# An antibody Fv against a bacterial cupin domain protein

The binder covers a largely loop-built surface of a bacterial cupin domain protein. One loop presents an arginine and an aspartate side by side between hydrophobic residues, and a neighbouring loop and the adjoining strands complete the patch.

Target sequence: MKVIDHAKQPLDTWRDGVMTRMRVSATVGARQLCIFEQYCDPGLGAPVHLHAVEEVLEIIAGTAEITVHDATVTVGADQSVLIPAGARHSFRNVGRDILHVRATLAAPIFEASYADRNEIARRYVPDEA

Starting Fv: VH: EVQLVQSGAEVKKPGASVKVSCKASGYDFLLRYVYWVRQAPGQGLEWIGEIIPLNDKKNFNEKFKSRATLTVDTSTSTAYLELSSLRSEDTAVYYCARLTGEAYWGQGTLVTVSS VL: DIQMTQSPSSLSASVGDRVTITCKASQNNERFFAWFQQKPGKAPKGLIRSATTLESGVPSRFSGSGSGTDFTLTISSLQPEDFATYYCQQGTYTSVTFGQGTKVEIK

This is the structural model for those sequences.
Amino acid sequence: MKVIDHAKQPLDTWRDGVMTRMRVSATVGARQLCIFEQYCDPGLGAPVHLHAVEEVLEIIAGTAEITVHDATVTVGADQSVLIPAGARHSFRNVGRDILHVRATLAAPIFEASYADRNEIARRYVPDEA
Amino acid sequence: EVQLVQSGAEVKKPGASVKVSCKASGYDFLLRYVYWVRQAPGQGLEWIGEIIPLNDKKNFNEKFKSRATLTVDTSTSTAYLELSSLRSEDTAVYYCARLTGEAYWGQGTLVTVSS
Amino acid sequence: DIQMTQSPSSLSASVGDRVTITCKASQNNERFFAWFQQKPGKAPKGLIRSATTLESGVPSRFSGSGSGTDFTLTISSLQPEDFATYYCQQGTYTSVTFGQGTKVEIK
Repeated sequence: MKVIDHAKQPLDTWRDGVMTRMRVSATVGARQLCIFEQYCDPGLGAPVHLHAVEEVLEIIAGTAEITVHDATVTVGADQSVLIPAGARHSFRNVGRDILHVRATLAAPIFEASYADRNEIARRYVPDEA
Repeated sequence: EVQLVQSGAEVKKPGASVKVSCKASGYDFLLRYVYWVRQAPGQGLEWIGEIIPLNDKKNFNEKFKSRATLTVDTSTSTAYLELSSLRSEDTAVYYCARLTGEAYWGQGTLVTVSS
Repeated sequence: DIQMTQSPSSLSASVGDRVTITCKASQNNERFFAWFQQKPGKAPKGLIRSATTLESGVPSRFSGSGSGTDFTLTISSLQPEDFATYYCQQGTYTSVTFGQGTKVEIK
């Protein structure tokens, strides 16, 4: 059993106006999933990408526009979007406050495929022991 | 209950600066813009600028950008507006507000600029 | 920046009248469009957010409508407590603009 103190975990800037806290991942011993939160400035979010694994994107606060394949929906607090493995998706904050989302991936690290080659595709990979 | 409580009235001379505080409670201070709006006597509402406490991002009305400074103290959930190089036309009631979702306004702070 | 033209600047009306106030915005941004009420000596109070959504506790006689660049606040049957100044507000992701206000007075 491992208790994780989230207050001690850093907020990482993934891109301008998008900050991420990795709550549970391989860096704290997870083997099958990761859970992270993102805080997105108005108009910002994640560009089109996909994961090899299933994702749940939960809206904790604010309003997001989420596109999966060719379908676009607007979602707010206490709603989640289930994103199939391999599905291209994006989202953006369509509100005037910080968008706070929580994502769960069925993999112990963050790994994504982006069209933009400047995006960091793998994150929170533990150092070799 | 959401509350925005502002500092008291100020009397200043031309050329001075004023700093108005706005203490927020009842909501997640980090995730919401704090808006600053003023109203000169007999006039309408004028947006000065806004700040998101989480990452200190700011937007300004260009009219005020050179003279207005927006800051926050996240440990006390307090936002500050500082307006420098005051002139008589800066005499107004200054409001802080949360203008997204349900709107909430501070009680206002009268700043009087006179020689 | 968004330019806002609010009309009329003032109006006189009787209790029970239907009152209509309009705002024309230079850009379409209805999700950031709001209406506020202000009584003398008091801070403004939110009425309508996102162009059409009533804020909590606002009577159903208030309604907001419009899209694109033309927005309307309607009071279907004016009450004594509705004599106030009304402001429209529009914002982009990075800016906020208020209309110049409409004073609603007792006839």

Binder residues are labelled HC (heavy chain) or LC (light chain), and numbering runs sequentially along each chain instead of following an antibody scheme. All structures and binding changes described here are computational predictions, and none has been checked by experiment.

In the starting model, both chains meet the target loop that runs from V94 to I98. The HC also reaches target Y39 and D41, while the LC covers target P42, G43 and R92. Each candidate is made from the running best, initially the starting design, and is compared with it.

## The heavy chain at target R96 and D97

The first candidate carries HC R32H, in CDR-H1, and its computed binding goes down sharply. HC R32 packs against target D97 and forms a salt bridge with it, whereas the histidine variant has no reliable pose from which to read contacts. Histidine is shorter and mostly uncharged, so it may be a poor substitute when the residues around it are left as they are.

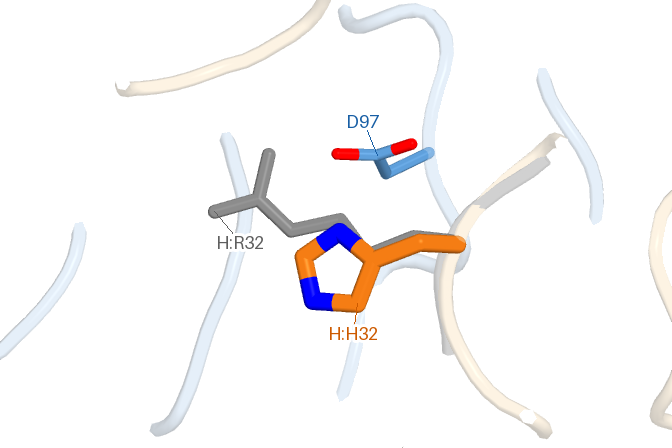
HC R32H beside target D97, with the old side chain in gray, the new one in orange and the target in blue. The close-ups each come from a single predicted structure, whose polar contacts are dashed; the discussion ignores those that don't recur across predictions.

With HC T100G, in CDR-H3, the modelled interface improves. The threonine packs against target R96 and D97 and hydrogen bonds to D97, while the glycine only grazes D97. Since contacts are lost, they do not explain the gain. One possibility is that the β-branched threonine constrains the loop or fits awkwardly beside the target. This candidate becomes the running best.

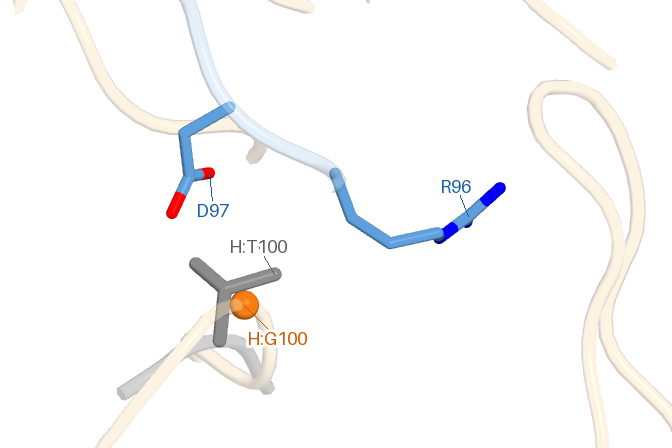
HC T100G with target R96 and D97.

## The light chain and CDR-H1 along the central loop

LC F32L, in CDR-L1, is expected to be a much weaker binder. The phenylalanine lies against target V94, G95 and R96, and with leucine the complex cannot be placed with confidence. A flat ring suits the exposed backbone around a glycine, and a smaller, branched side chain probably covers that stretch less well despite being hydrophobic.

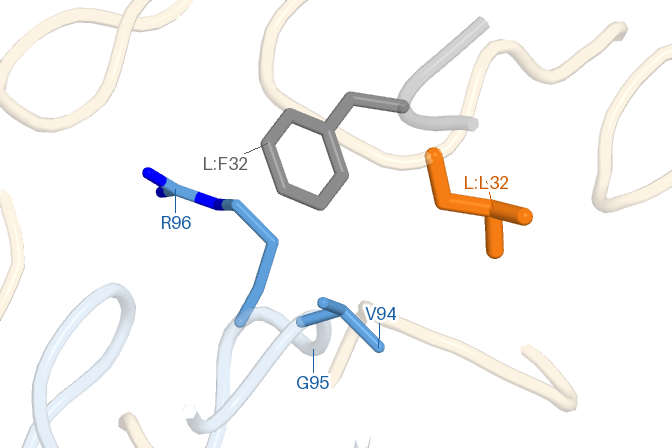
LC F32L, laid onto the earlier design's pose, with target V94, G95 and R96.

Computed binding also falls steeply for LC R31T/S95A. In the running best, LC R31 of CDR-L1 packs on target V94, and LC S95 of CDR-L3 makes only marginal contact with target R96. The variant's pose is uncertain. Threonine may be too short to reach the valine, and alanine lacks a hydroxyl that could support CDR-L3, but the two effects cannot be separated.

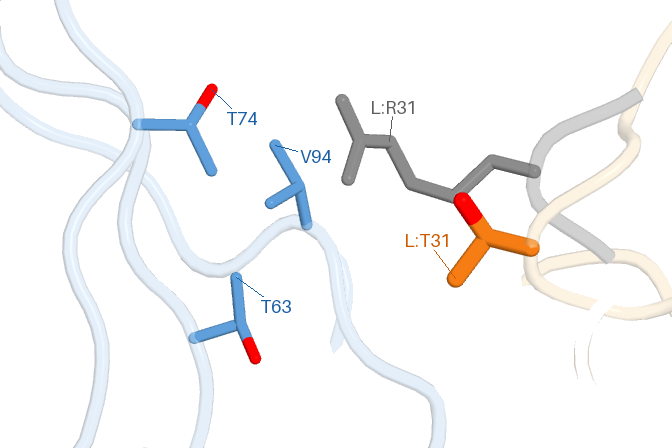
LC R31T with target T63, T74 and V94.

The next candidate combines HC R32K with LC Y93V, and the modelled interface deteriorates severely. LC Y93, in CDR-L3, packs on target P42, G43 and V94, hydrogen bonds to target R92 and makes a backbone hydrogen bond to target R96. Valine has neither its reach nor its hydroxyl. Lysine preserves the charge that HC R32 offers target D97, but with a different hydrogen-bonding geometry. No dependable pose emerges, and either mutation could be responsible.

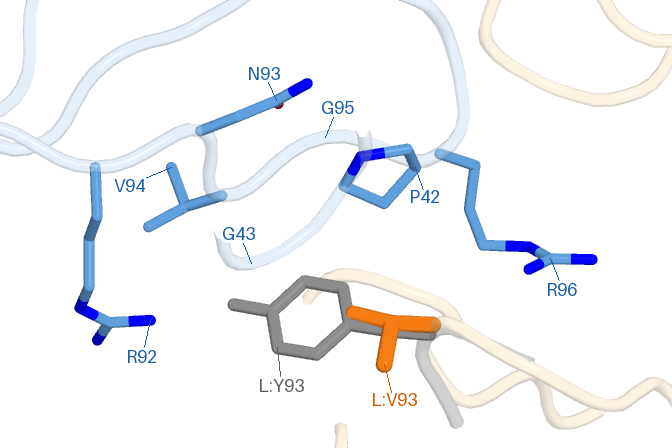
LC Y93V with target P42, G43 and the stretch from R92 to R96.

LC T92S/V96P changes two CDR-L3 positions and is expected to be a far weaker binder. LC T92 makes a backbone hydrogen bond to target R96, which LC V96 only brushes, and the variant's contacts cannot be assigned. Serine could in principle keep a backbone bond, but it is more flexible than threonine, while proline restricts the main chain. A change in loop shape is a plausible cause.

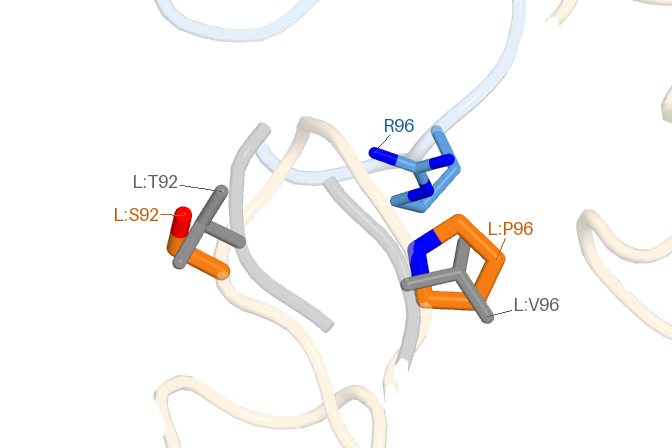
LC T92S/V96P, laid onto the earlier design's pose, with target R96.

For HC R32E/LC Y93I, computed binding again goes down by a wide margin. Glutamate puts a negative charge where HC R32 pairs with the acidic target D97. Isoleucine removes the ring that LC Y93 lays across target P42, G43 and V94, along with the hydroxyl available to target R92. Both changes look chemically unfavourable, although the unresolved pose gives no way to apportion the loss.

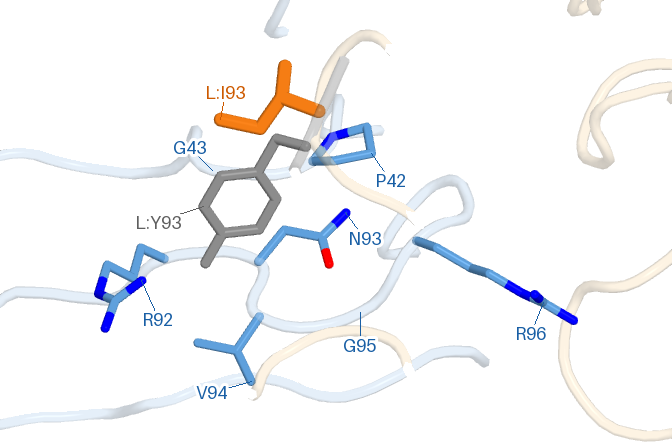
LC Y93I with target P42, G43 and the stretch from R92 to R96.

## CDR-H2 and the surface around target I98

Pairing HC R32K with HC I52K makes the modelled interface deteriorate markedly, and no trustworthy pose results. HC I52, in CDR-H2, packs on target I98, so lysine brings a charge to a hydrocarbon contact. The exchange at HC R32 may also disturb the salt bridge to target D97. HC R32K has now appeared in two candidates with large predicted losses, but never alone, so its own effect is unknown.

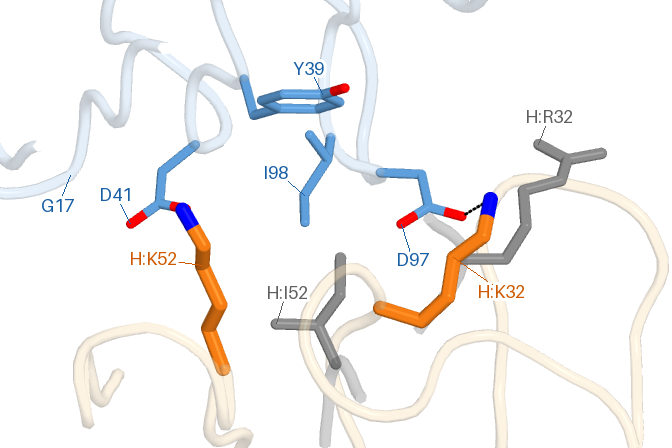
HC R32K/I52K with target Y39, D41, D97 and I98.

Computed binding goes up with HC L54F, also in CDR-H2. The leucine packs on target M19, Y39 and I98, and the phenylalanine keeps these partners while extending to target L11. Together they form a hydrophobic patch, which the larger ring appears to cover more completely. The running best now carries HC L54F/T100G.

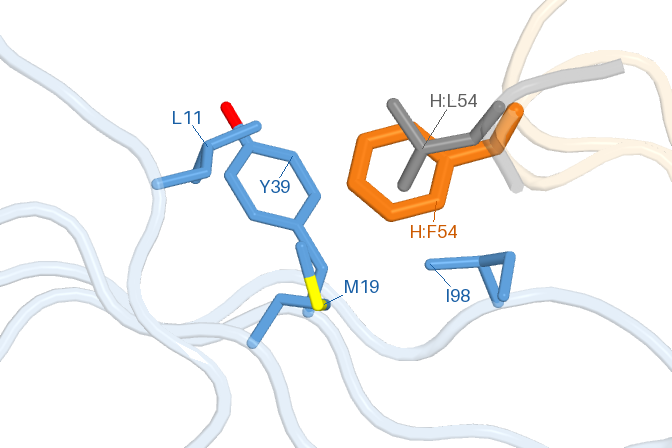
HC L54F with target L11, M19, Y39 and I98.

HC I52L is expected to be a much weaker binder. In the running best, the isoleucine packs against target D97 and I98, but the leucine variant does not settle into a credible pose. The two side chains have the same size and similar hydrophobicity, differing in where they branch. This suggests that the position depends on shape, either for meeting the target or for holding CDR-H2 in place.

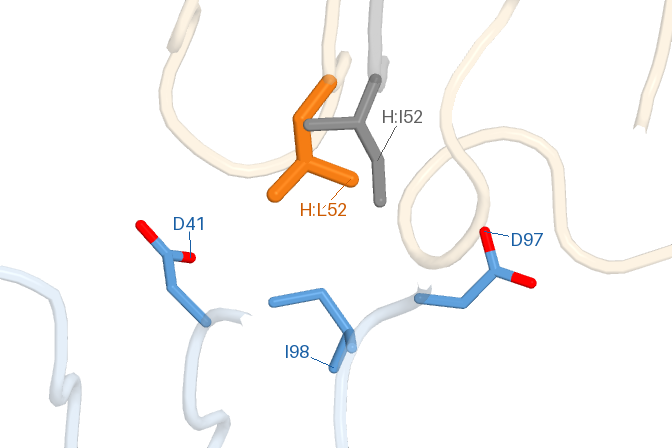
HC I52L with target D41, D97 and I98.

## CDR-H3, CDR-L3 and the contacts around target Y39

With HC G100K/LC Y93T, the modelled interface deteriorates greatly. HC G100 only skims target R96 and D97, so a lysine there would face both a like and an opposite charge. LC Y93 now packs on target P42, G43, V94 and G95 and hydrogen bonds to target R92, a span that threonine is unlikely to cover. The variant's placement is too uncertain to confirm either effect. Every replacement of LC Y93 so far accompanies a large loss, though always alongside a second mutation.

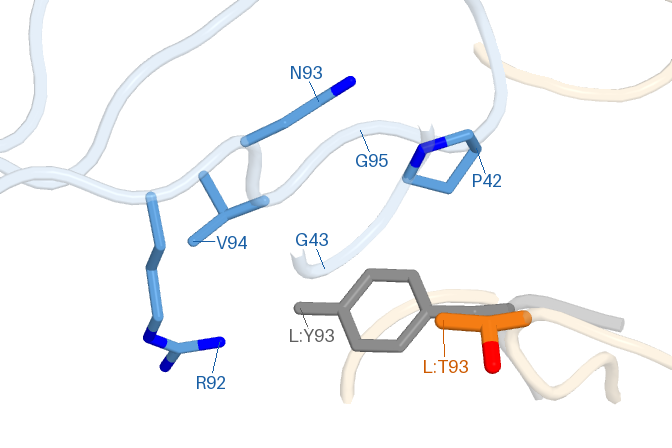
LC Y93T, laid onto the earlier design's pose, with target P42, G43 and R92 through G95.

HC F54K sends computed binding down sharply. The phenylalanine rests on target L11, M19, Y39 and I98, and no convincing pose is found for the lysine. None of these residues offers a countercharge, so burying an amino group among them is probably costly. The order of phenylalanine, then leucine, then lysine fits a preference for a broad nonpolar side chain.

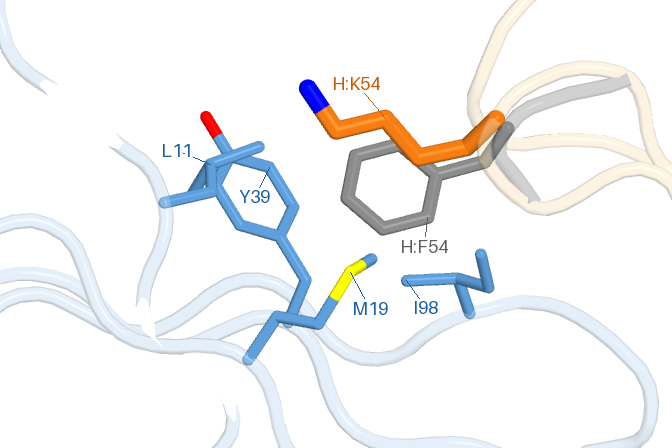
HC F54K with target L11, M19, Y39 and I98.

Computed binding is essentially unchanged by HC G100Y. Tyrosine packs on target R96, where glycine makes only slight contact, but HC F54 loses its packing on target M19. The gain and the loss may offset each other. The position evidently has room for a large side chain in the model, and the running best keeps glycine.

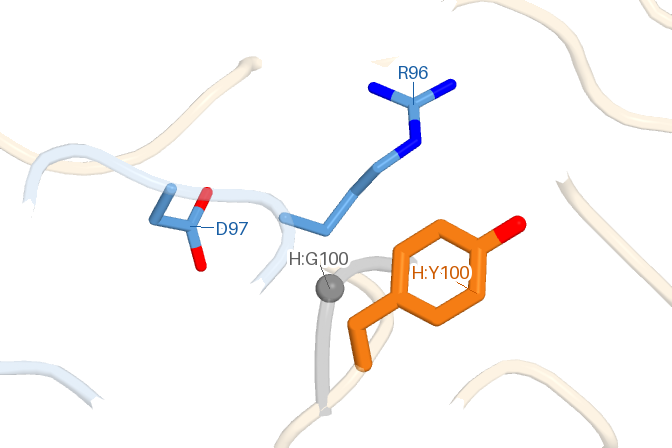
HC G100Y with target R96 and D97.

HC L31Y, in CDR-H1, is expected to be a weaker binder. Like the leucine, the tyrosine packs on target Y39 and I98 and shares a backbone-to-backbone hydrogen bond with I98. The contacts therefore do not account for the decline, although a bulkier, more polar side chain may fit the same site less comfortably.

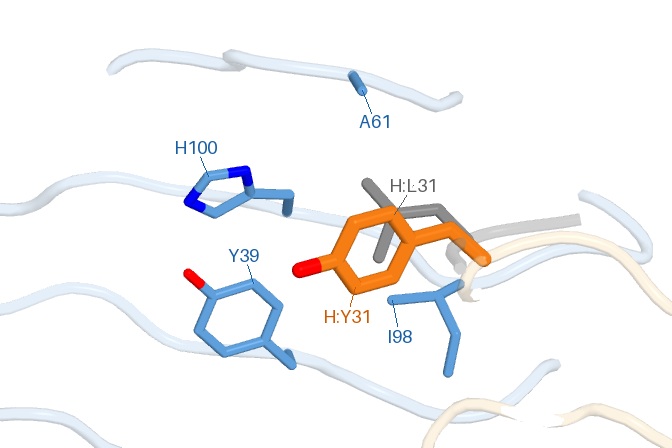
HC L31Y with target Y39, A61, I98 and H100.

HC G100S leaves the modelled interface about as good as before. Serine adds a hydrogen bond to target D97, while a hydrogen bond between HC Y35 and target R96 disappears. Glycine, serine and tyrosine thus perform similarly here, which suggests that the earlier gain came from removing threonine and not from small size as such. Glycine is retained.

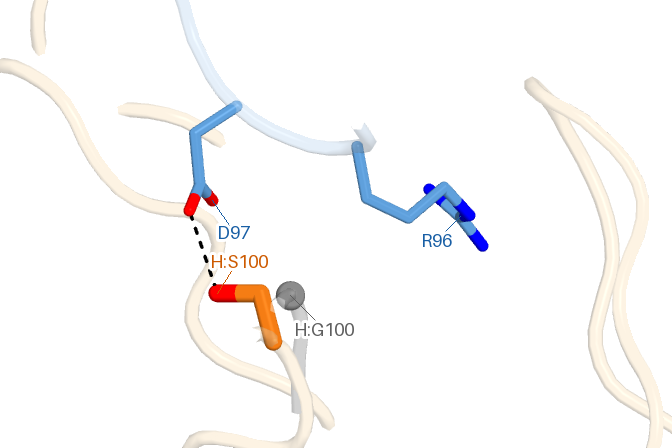
HC G100S with target R96 and D97.

For HC L31W, computed binding goes down steeply. The leucine's packing on target Y39 and I98 and its backbone bond to I98 cannot be traced in the variant, whose pose is unreliable. The penalty grows from tyrosine to tryptophan, consistent with limited space beside a close main-chain pairing.

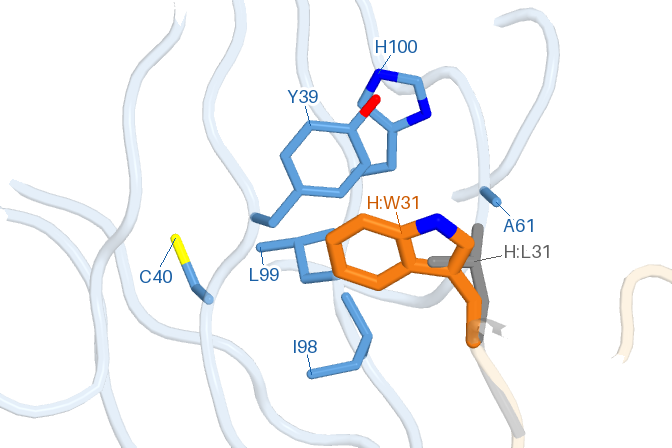
HC L31W, laid onto the earlier design's pose, with target Y39, A61, I98 and H100.

## CDR-H1 at target R96 and D97

The candidate with HC R32H/Y33K is expected to be a much stronger binder. HC H32 still packs on target D97, with a hydrogen bond in place of the arginine's salt bridge. HC K33, like the tyrosine it replaces, packs on target R96 and makes a backbone hydrogen bond to D97. Elsewhere, HC K57 gains a salt bridge to target D16. Target R96 loses its packing with HC Y35, its salt bridge with HC E50 and its backbone hydrogen bond with LC T92.

These shifts suggest a small repositioning of the Fv, but they do not readily explain so large a gain. Lysine may restore positive charge near target D97 that histidine gives up. However, HC Y33K is never tested alone, and HC R32H gave its large loss before HC L54F/T100G was present, so neither mutation can be credited separately. Both enter the running best.

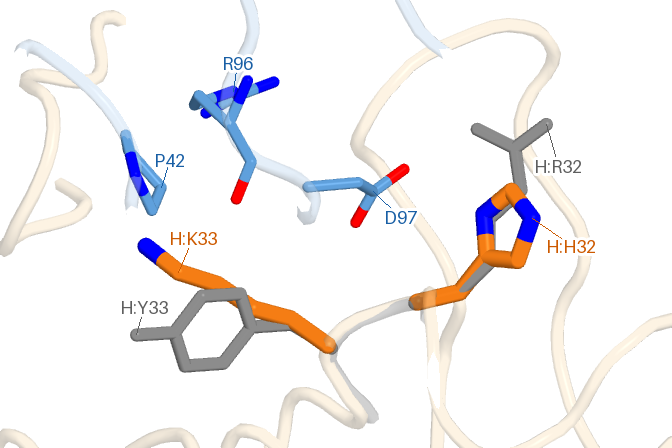
HC R32H/Y33K with target P42, R96 and D97.

## The resulting complex

The best design overall carries HC R32H/Y33K/L54F/T100G and an unchanged LC. Its interface is modelled with confidence, and its computed binding is far above that of the starting design.

Final Fv: VH: EVQLVQSGAEVKKPGASVKVSCKASGYDFLLHKVYWVRQAPGQGLEWIGEIIPFNDKKNFNEKFKSRATLTVDTSTSTAYLELSSLRSEDTAVYYCARLGGEAYWGQGTLVTVSS VL: DIQMTQSPSSLSASVGDRVTITCKASQNNERFFAWFQQKPGKAPKGLIRSATTLESGVPSRFSGSGSGTDFTLTISSLQPEDFATYYCQQGTYTSVTFGQGTKVEIK

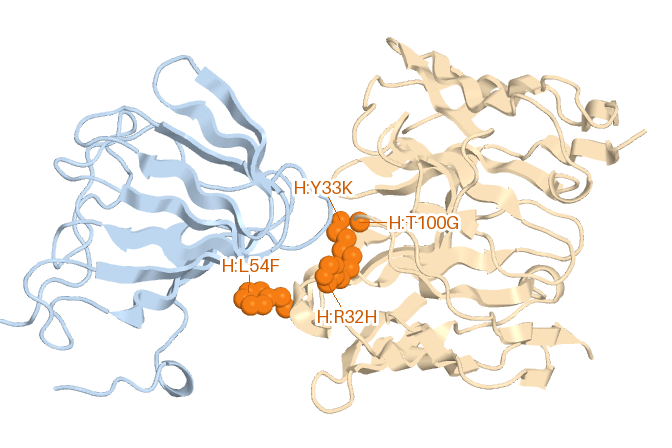
The whole final complex, with the target in pale blue, the binder in pale orange and side chains that differ from the start as orange spheres.

## What the target wants from a binder

The predictions favor nonpolar side chains of well-matched shape around target Y39 and I98. HC position 54 does best with phenylalanine, which also reaches target L11 and M19, and poorly with lysine. Leucine is preferred to larger aromatics at HC position 31, and isoleucine to leucine at HC position 52. Nearby, HC N55 and K57 supply polar partners for target D41, with K57 also pairing with target D16.

At target R96 and D97, the models favor HC H32 and K33 together, supported by a backbone hydrogen bond from HC L99 to R96. A salt bridge to D97 is not required in that setting, but no replacement of HC R32 is favored while HC Y33 remains. HC position 100 accepts glycine, serine or tyrosine, and threonine is best avoided.

On the LC, the predictions favor keeping the aromatic F32 over target G95 and R96. They also support LC Y93 across target P42, G43, V94 and G95, with its hydrogen bond to target R92, although that evidence comes only from paired mutations. The same caution applies to retaining LC R31 and the rest of CDR-L3. Across the site, conservative-looking exchanges such as HC I52L and LC F32L bring large predicted losses, so matching hydrophobicity without matching shape appears insufficient.